# Reshaping an antibody interface with NusG

The target is the transcription termination/antitermination protein NusG from Pseudomonadota: MNENVQDNVPDEVPASDAGAPAQDAAPLSVPVSNKRWYVVHVYSGMEKSVMRALTERIERAGMSEQFGQILVPTEEVVEVKNGSKSVTERRFFPGYVLVEMEMTDETWHLVKNTSKVTGFIGGKSNKPTPIPAREIDKIMQQVQEGVEKPRPKVLYEVGEQVRIKEGPFTDFNGNVEEVNYEKSKVRVTVTIFGRATPVELEFGQVEKV

The starting antibody Fv, numbered sequentially along each chain, is: VH: EVQLVESGGGLIQPGGSLRLSCAASGLTVSNNDMHWVRQAPGKGLEWVSVLYSGGSTSYADSVKGRFTISRNNSKNTLYLQMNSLRAEDTAIYYCARLTFKGFDSWGQGTLVTVSS VL: DIQMTQSPSSVSASVGDRVTITCRASQGIFLHLAWYQQKPGKAPQLLIYAAFASGSGVPPRFSGSGSGTDFTLTITSLQPEDFASYYCQQDLFPDPITFGGGTKVEIK

Modelled complex:
Amino acid sequence: MNENVQDNVPDEVPASDAGAPAQDAAPLSVPVSNKRWYVVHVYSGMEKSVMRALTERIERAGMSEQFGQILVPTEEVVEVKNGSKSVTERRFFPGYVLVEMEMTDETWHLVKNTSKVTGFIGGKSNKPTPIPAREIDKIMQQVQEGVEKPRPKVLYEVGEQVRIKEGPFTDFNGNVEEVNYEKSKVRVTVTIFGRATPVELEFGQVEKV
Amino acid sequence: EVQLVESGGGLIQPGGSLRLSCAASGLTVSNNDMHWVRQAPGKGLEWVSVLYSGGSTSYADSVKGRFTISRNNSKNTLYLQMNSLRAEDTAIYYCARLTFKGFDSWGQGTLVTVSS
Amino acid sequence: DIQMTQSPSSVSASVGDRVTITCRASQGIFLHLAWYQQKPGKAPQLLIYAAFASGSGVPPRFSGSGSGTDFTLTITSLQPEDFASYYCQQDLFPDPITFGGGTKVEIK
């Protein structure tokens, strides 16, 4: 007795399950980071030594995944000397090291027990207050600006009289019209043939009168 | 408990001299960065001087050459010797300790009045 | 020297108000800023250090924020004991230490 097999109905699984969005964006946009930024107080002058010691201790303890960046906030200062620019000093914001980390008893103890660390800033005991993410963005911008655009040690003011040391206007006096510290340039107005002539110069090409 | 107690304030004529004392308990003066901060009547706070734990000193421009900060470690006491006093030196003078947590200990202040 | 510009110079407020005081440094000081409260006839008292960290025994209604050059002290619900003068102070460069000009918080 052969039953005729029914038409082959495709197995259609209803895709109308409620709550499954058609575009489930990969949760890469989920900021599931248990890491926050903390300020760690250290003895002044030991900031880079602590950063190196922390890095070594983190690796030896096998905690690299629980830590992120470790930063010493700094700013470079440019000095103009004998017409040439050089980086002559790095300004430190002494006493602080920034640590990106998951806060657990184990990570807290690793940091706290590091030589020349006095402790975390803020909060009570073993519950330090993390820096808000918004403040960290400002802090990172400040650190990057200090590296990329060092402040010149010599400051010029608009309206100040300067003497030109180099170029076709050597030995002329002029008045500072504009100062660009980012590019280390100054615009100076010089009177030539009875006309006020603006000239763009580098800081090393002028000197204070 | 840290206590800082200033003394030695008073009325003095211009050009006169005065020595302020700050007796400390609950901290050791030689192990701390110790400061003098003043406040003219009805005005804000003005830093005057520091004696660092290591013994170095610094002064505000307005008092350089006239004021000298010092300490006596056996008495655990900070001093401010004020010479060539001027009317603008009239203020309450506070002794304070600076740490990475700011000025976390202050005395009650002592009044210095410089007037003819 | 680092100049500290504090604003406003005074504010009139009622109990329960939110009060915001600002402080601007003439150059970047990172987090090296403290806030002090001074009641009439008394020495200053530390409120906030490192721009955001509460001093010992400071009520949670006091909070600090900011970094670099612009800083804020906020009192979220003003109490009768909070009518006082407030000062910011930088300690990045310890000579000279510099203070803001102060803000007097008065009863409206």

All structures and binding effects described here come from computation, not from measurement.

## The contacts around target V39 and H41

The first mutant combines heavy-chain F100P with light-chain F52Y/L92V. Initially, heavy-chain F100 rests on target H41 and I121, light-chain F52 on target V39, T129 and I131, and light-chain L92 on target F93. The combination is expected to help and becomes the running best.

Y52 keeps the old ring's contacts, adds target P130 and P132, and hydrogen-bonds to the T129 backbone. P100 retains only target H41, while V92 grazes target F93 and P94. The pose shifts, separating light-chain F30 from target I139 and breaking the hydrogen bond between light-chain G66 and target E135. Tyrosine plausibly suits a loop offering both nonpolar surface and exposed backbone, but its contribution is not isolated.

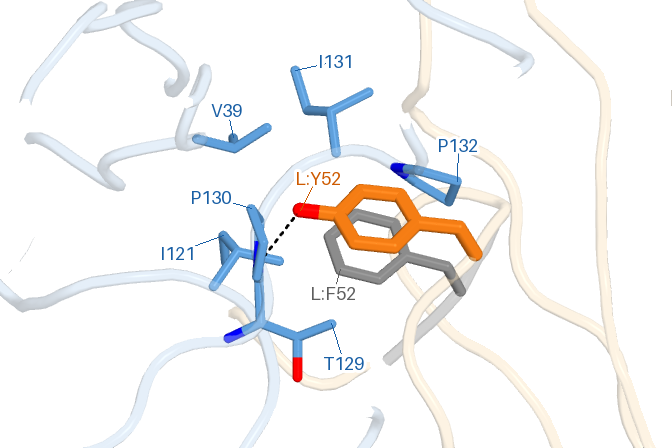
Light-chain F52Y beside target V39 and T129 to P132, with the old side chain gray, the new one orange and target residues blue. Here and below, any dashes link polar atoms that lie close in one sampled model; the discussion ignores those that don't recur across predictions.

Next comes light-chain F30K/A50P/S54N/F93Y. F30 nestles among target P73, F93, Y96, L98 and V143, and A50 meets target Y96. Light-chain F93 brushes target S44 and P94, while S54 has no steady partner. This mutant is expected to hurt greatly, and no reliable bound arrangement emerges. A charge in the hydrophobic pocket could be responsible, as could a proline distorting CDR-L2.

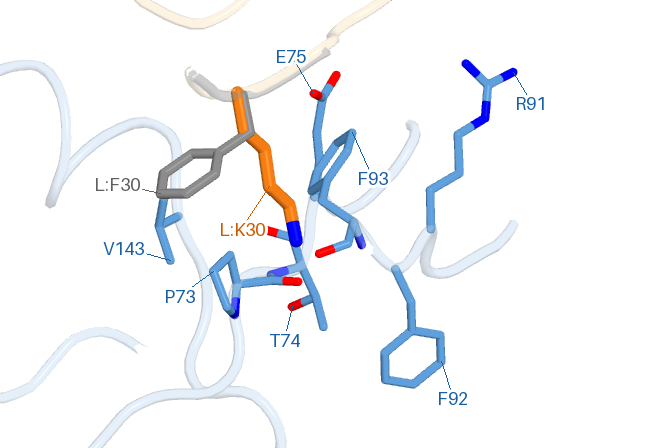
Light-chain F30K, laid onto the earlier pose, near target P73, F93 and V143.

Heavy-chain P100A is then paired with light-chain Y49W/S54A/S56Y. P100 touches target H41, and the framework residue Y49 lies against target I121 while hydrogen-bonding to the G122 backbone. Neither serine has a lasting contact. The expected harm is large, and the complex cannot be modelled with confidence. Tryptophan may fit poorly where tyrosine bonds, though losing proline's rigidity could also matter.

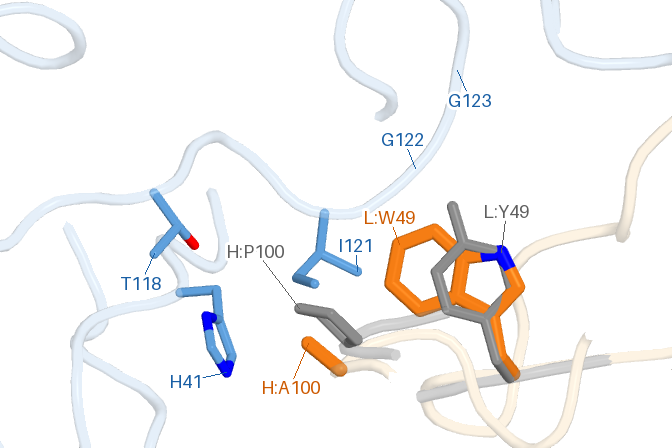
Light-chain Y49W and heavy-chain P100A, overlaid on the earlier pose, with target H41, I121 and G122.

Heavy-chain K101N changes a CDR-H3 lysine that only skims target E3 and G123. It is expected to help and is carried forward. The pose shifts, yet N101 finds no steady partner, so the contacts do not explain the gain.

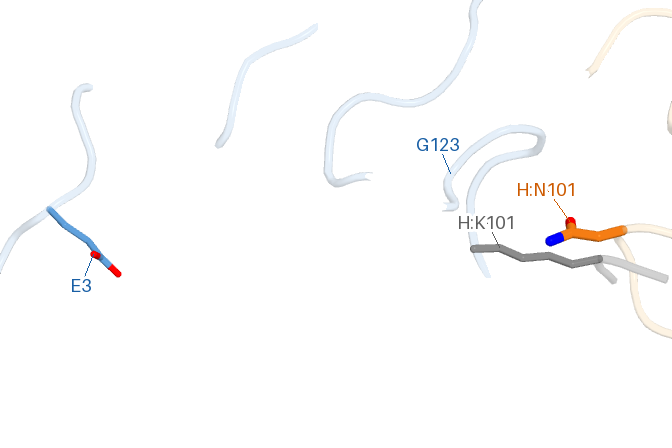
Heavy-chain K101N with target E3 and G123.

## The light-chain loops around target P94 and Y96

In light-chain L31I/Y49F/A50G/Y52R, every mutation falls on a contact. L31 touches target Y96 and I139, A50 also meets Y96, and the tyrosines bond to the target backbone at G122 and T129. The set is expected to hurt severely, leaving no dependable pose. Removing both tyrosine hydroxyls is one possible cause.

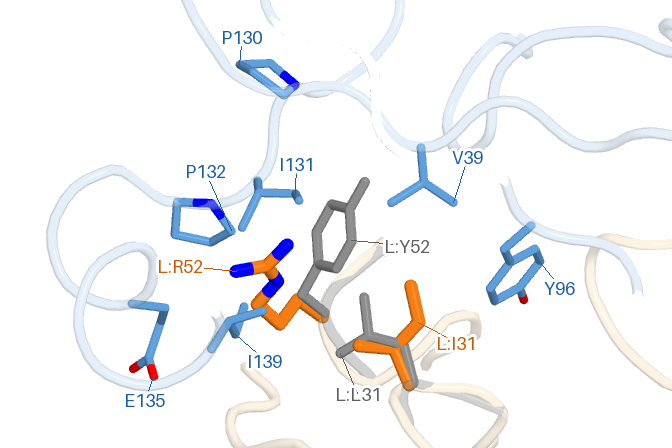
Light-chain Y52R and L31I, placed on the earlier pose, near target Y96, I131 and I139.

Another mutant joins heavy-chain N31D to light-chain D91S/F93L/D95N. Of these residues, only light-chain F93 reaches the target, lightly, at S44 and P94. The mutations are expected to help, and all enter the running best. L93 now sits against target P94, and light-chain H32 gains contact with target F93. Leucine may fit better, or CDR-L3 may benefit from shedding negative charge; this mutant cannot separate the two.

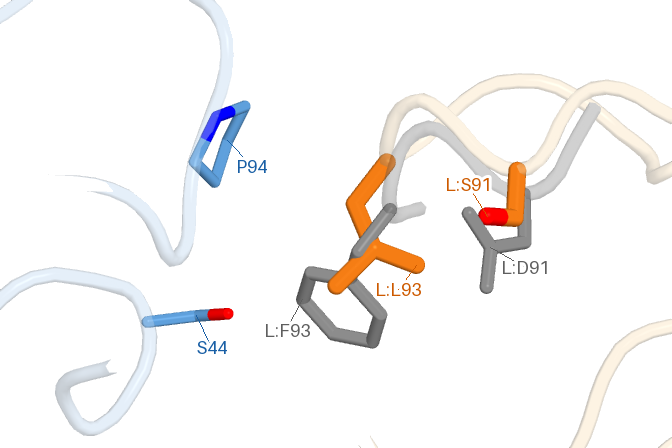
Light-chain F93L and D91S with target S44 and P94.

Light-chain Q27K/L31V/Y49W/Y52L alters the residues facing, respectively, target R91, Y96 and I139, I121 and G122, and V39 and the T129 to P132 loop. A large loss of binding is predicted, with no trustworthy pose. Lysine might repel target R91, and both tyrosine hydrogen bonds are put at risk.

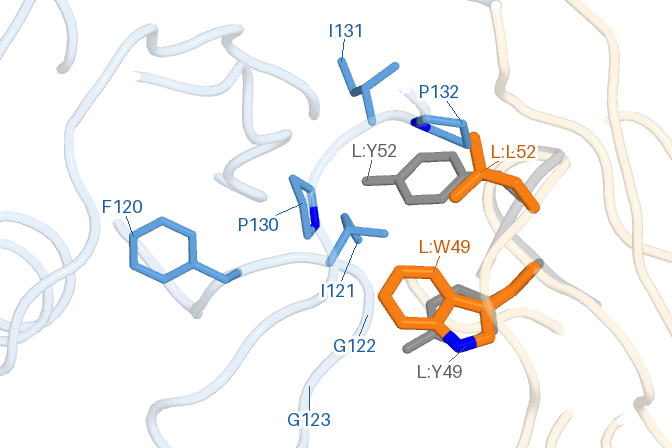
Light-chain Y52L and Y49W, laid onto the earlier pose, near target I121, G122 and I131.

## The target's P73 pocket and T129 loop

Light-chain Y52K on its own replaces the CDR-L2 ring that covers target V39 and T129 to P132. It is expected to hurt badly, and the model cannot settle the antibody on the target. This isolates position 52 as important. A flexible, charged lysine probably cannot reproduce the ring's broad packing and precisely placed hydrogen bond.

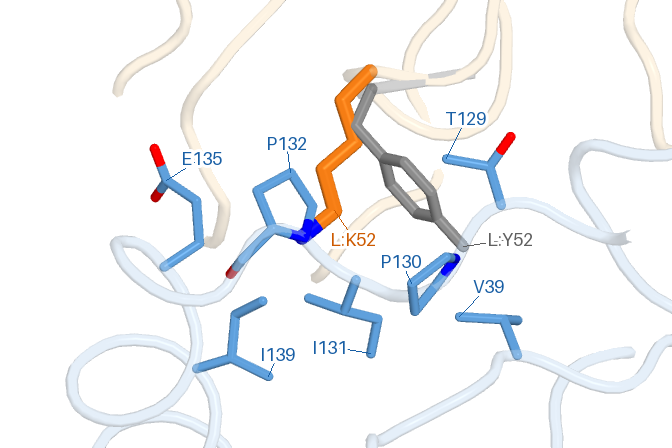
Light-chain Y52K, overlaid on the earlier pose, with target V39 and T129 to P132.

Light-chain F30Y adds a hydroxyl to the CDR-L1 ring now surrounded by target P73, F93, Y96, L98 and I139. The mutation is expected to hurt greatly and yields no convincing complex. The pocket likely lacks room or a hydrogen-bonding partner for the hydroxyl, and burying a polar group without a partner is costly.

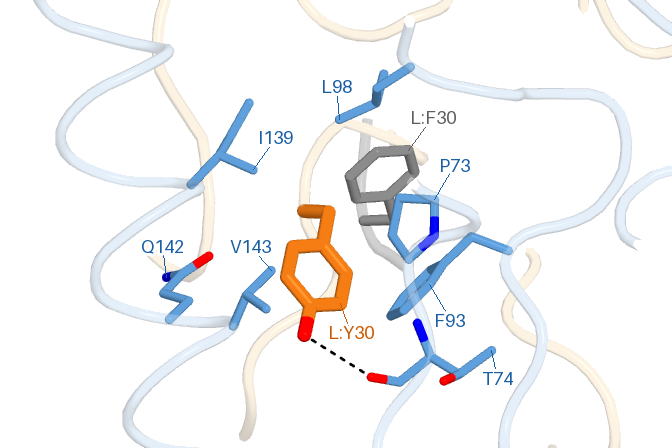
Light-chain F30Y among target P73, F93, L98 and I139.

The same mutation appears in light-chain G28V/F30Y/Y52W/A53Q. F30 occupies its pocket and Y52 lines the target's T129 loop, while G28 grazes target E75, R91 and F93, and A53 grazes target I121 and G122. Severe harm is expected, and the placement becomes uncertain. F30Y could account for this alone, so little can be inferred about the other mutations.

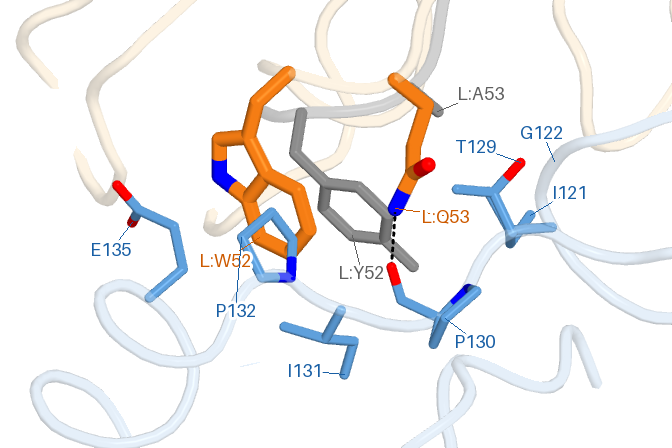
Light-chain Y52W and A53Q near target I121, G122 and T129 to P132.

Light-chain S56L puts a hydrophobic side chain at a CDR-L2 position with no regular target contact. It is expected to make little difference and is not kept. L56 merely brushes target K124, probably burying too little surface to matter.

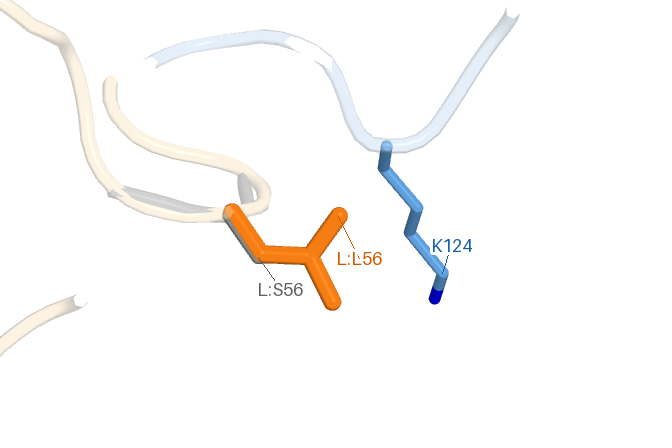
Light-chain S56L beside target K124, with the old binder laid onto the new pose.

Heavy-chain V29L comes with light-chain L31F/Y52F. V29 has no steady target contact, L31 meets target Y96 and I139, and Y52 packs along the target's T129 loop and bonds to its backbone. Together these mutations are expected to hurt a great deal.

L29 still has no partner, and F31 keeps target I139 but trades Y96 for V39 and I131. F52 loses the hydrogen bond and its contact with target P130. Light-chain Q27, H32 and A50 also lose their packing against target R91, F93 and Y96, respectively. The result fits a useful role for the Y52 hydroxyl, although the bulkier F31 may share the blame.

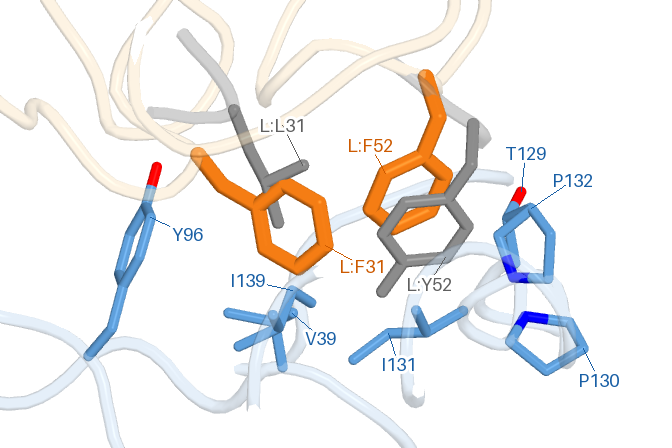
Light-chain Y52F and L31F with target V39, Y96, T129, I131 and I139.

Heavy-chain P100I with light-chain F30W/S56N changes the proline against target H41, the ring in the target's P73 pocket and a serine without a steady partner. Predicted binding falls sharply, and no pose is well supported. Tryptophan may be too large for the pocket, which would agree with the F30Y result, but its effect is not isolated.

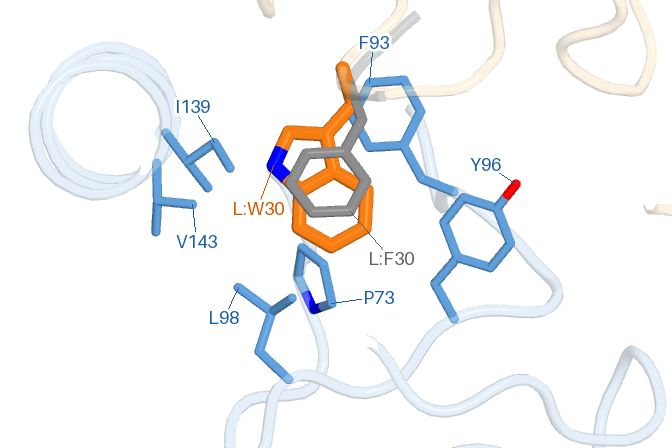
Light-chain F30W among target P73, F93, Y96, L98 and I139.

Light-chain Y52L, now alone, puts a branched hydrophobic side chain in place of the ring against target V39 and the T129 loop. It is expected to hurt heavily, with no reliable complex to inspect. Hydrophobicity alone seems insufficient here, since leucine, like lysine, lacks tyrosine's flat face and hydroxyl.

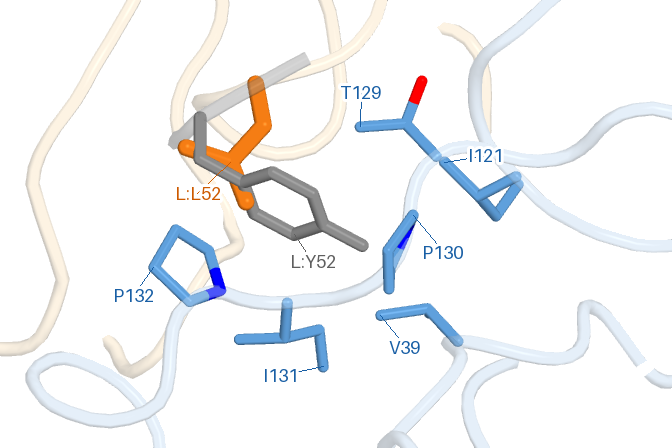
Light-chain Y52L with target V39 and T129 to P132.

## The framework edge at target I121 and G122

Light-chain Y49R replaces the tyrosine that leans on target I121 and bonds to the G122 backbone. This is expected to hurt, though less than the single mutations at light-chain positions 30 and 52. R49 only skims target I121, G122 and G123, and the hydrogen bond is gone. Arginine can donate hydrogen bonds, but apparently does not match tyrosine's geometry here.

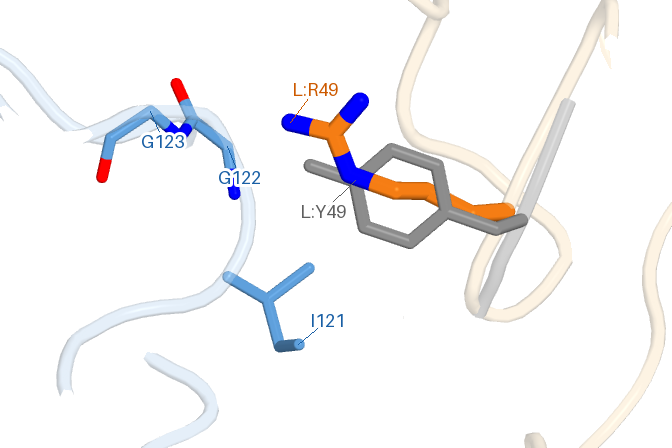
Light-chain Y49R beside target I121, G122 and G123.

Light-chain Q27K/H32F/Y49R/A50I combines that mutation with others nearby. Q27 contacts target R91, A50 contacts target Y96, and H32 lies against target F93 and Y96 while bonding to the P94 backbone. The mutant is expected to hurt greatly.

The pose shifts: K27 only grazes target R91, F32 keeps its packing without the hydrogen bond, R49 rests on target G122, and I50 moves to target V39 and I121. Light-chain F30 loses target Y96, and light-chain Y52 loses target V39. In exchange, heavy-chain P100 reaches target I121, heavy-chain N101 bonds to the target G122 backbone, and the light-chain G28 backbone bonds to target R91. These gains apparently do not offset the disturbed central contacts.

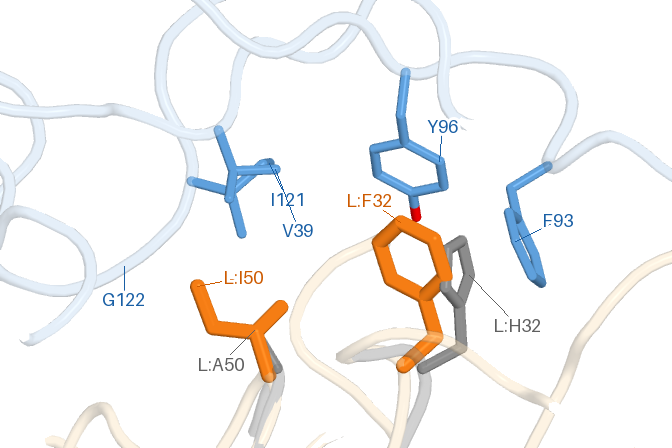
Light-chain H32F and A50I near target V39, F93, Y96 and I121, with the old binder laid onto the new pose.

## The whole interface

The best design overall carries heavy-chain N31D/F100P/K101N and light-chain F52Y/D91S/L92V/F93L/D95N. It is predicted to bind far better than the start, with a confidently modelled interface.

Its sequence is: VH: EVQLVESGGGLIQPGGSLRLSCAASGLTVSDNDMHWVRQAPGKGLEWVSVLYSGGSTSYADSVKGRFTISRNNSKNTLYLQMNSLRAEDTAIYYCARLTPNGFDSWGQGTLVTVSS VL: DIQMTQSPSSVSASVGDRVTITCRASQGIFLHLAWYQQKPGKAPQLLIYAAYASGSGVPPRFSGSGSGTDFTLTITSLQPEDFASYYCQQSVLPNPITFGGGTKVEIK

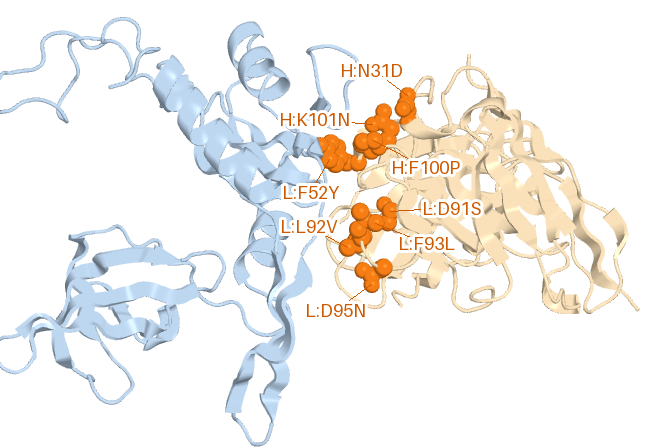
The final complex, with the target pale blue, the binder pale orange and side chains that differ from the start as orange spheres.

The predictions favor an interface carried mainly by the light chain. They call for phenylalanine at light-chain position 30, in the hydrophobic pocket of target P73, F93, Y96, L98 and I139. Where the target exposes backbone, they favor rings that both pack and hydrogen-bond: light-chain Y52 at target T129, Y49 at target G122 and, on less direct evidence, H32 at target P94.

Around these, the favored design uses modest nonpolar side chains: light-chain L31 and A50 on target Y96, light-chain V92 and L93 on target F93 and P94, and heavy-chain P100 on target H41. Light-chain Q27 meets target R91. None of these supporting positions is tested alone, whereas asparagine is favored over lysine at heavy-chain 101 in its own right.

The predictions argue against a hydroxyl at light-chain position 30, and probably against charge or extra bulk there. They also disfavor trading either contacting tyrosine for a flexible, positively charged side chain, or light-chain Y52 for leucine.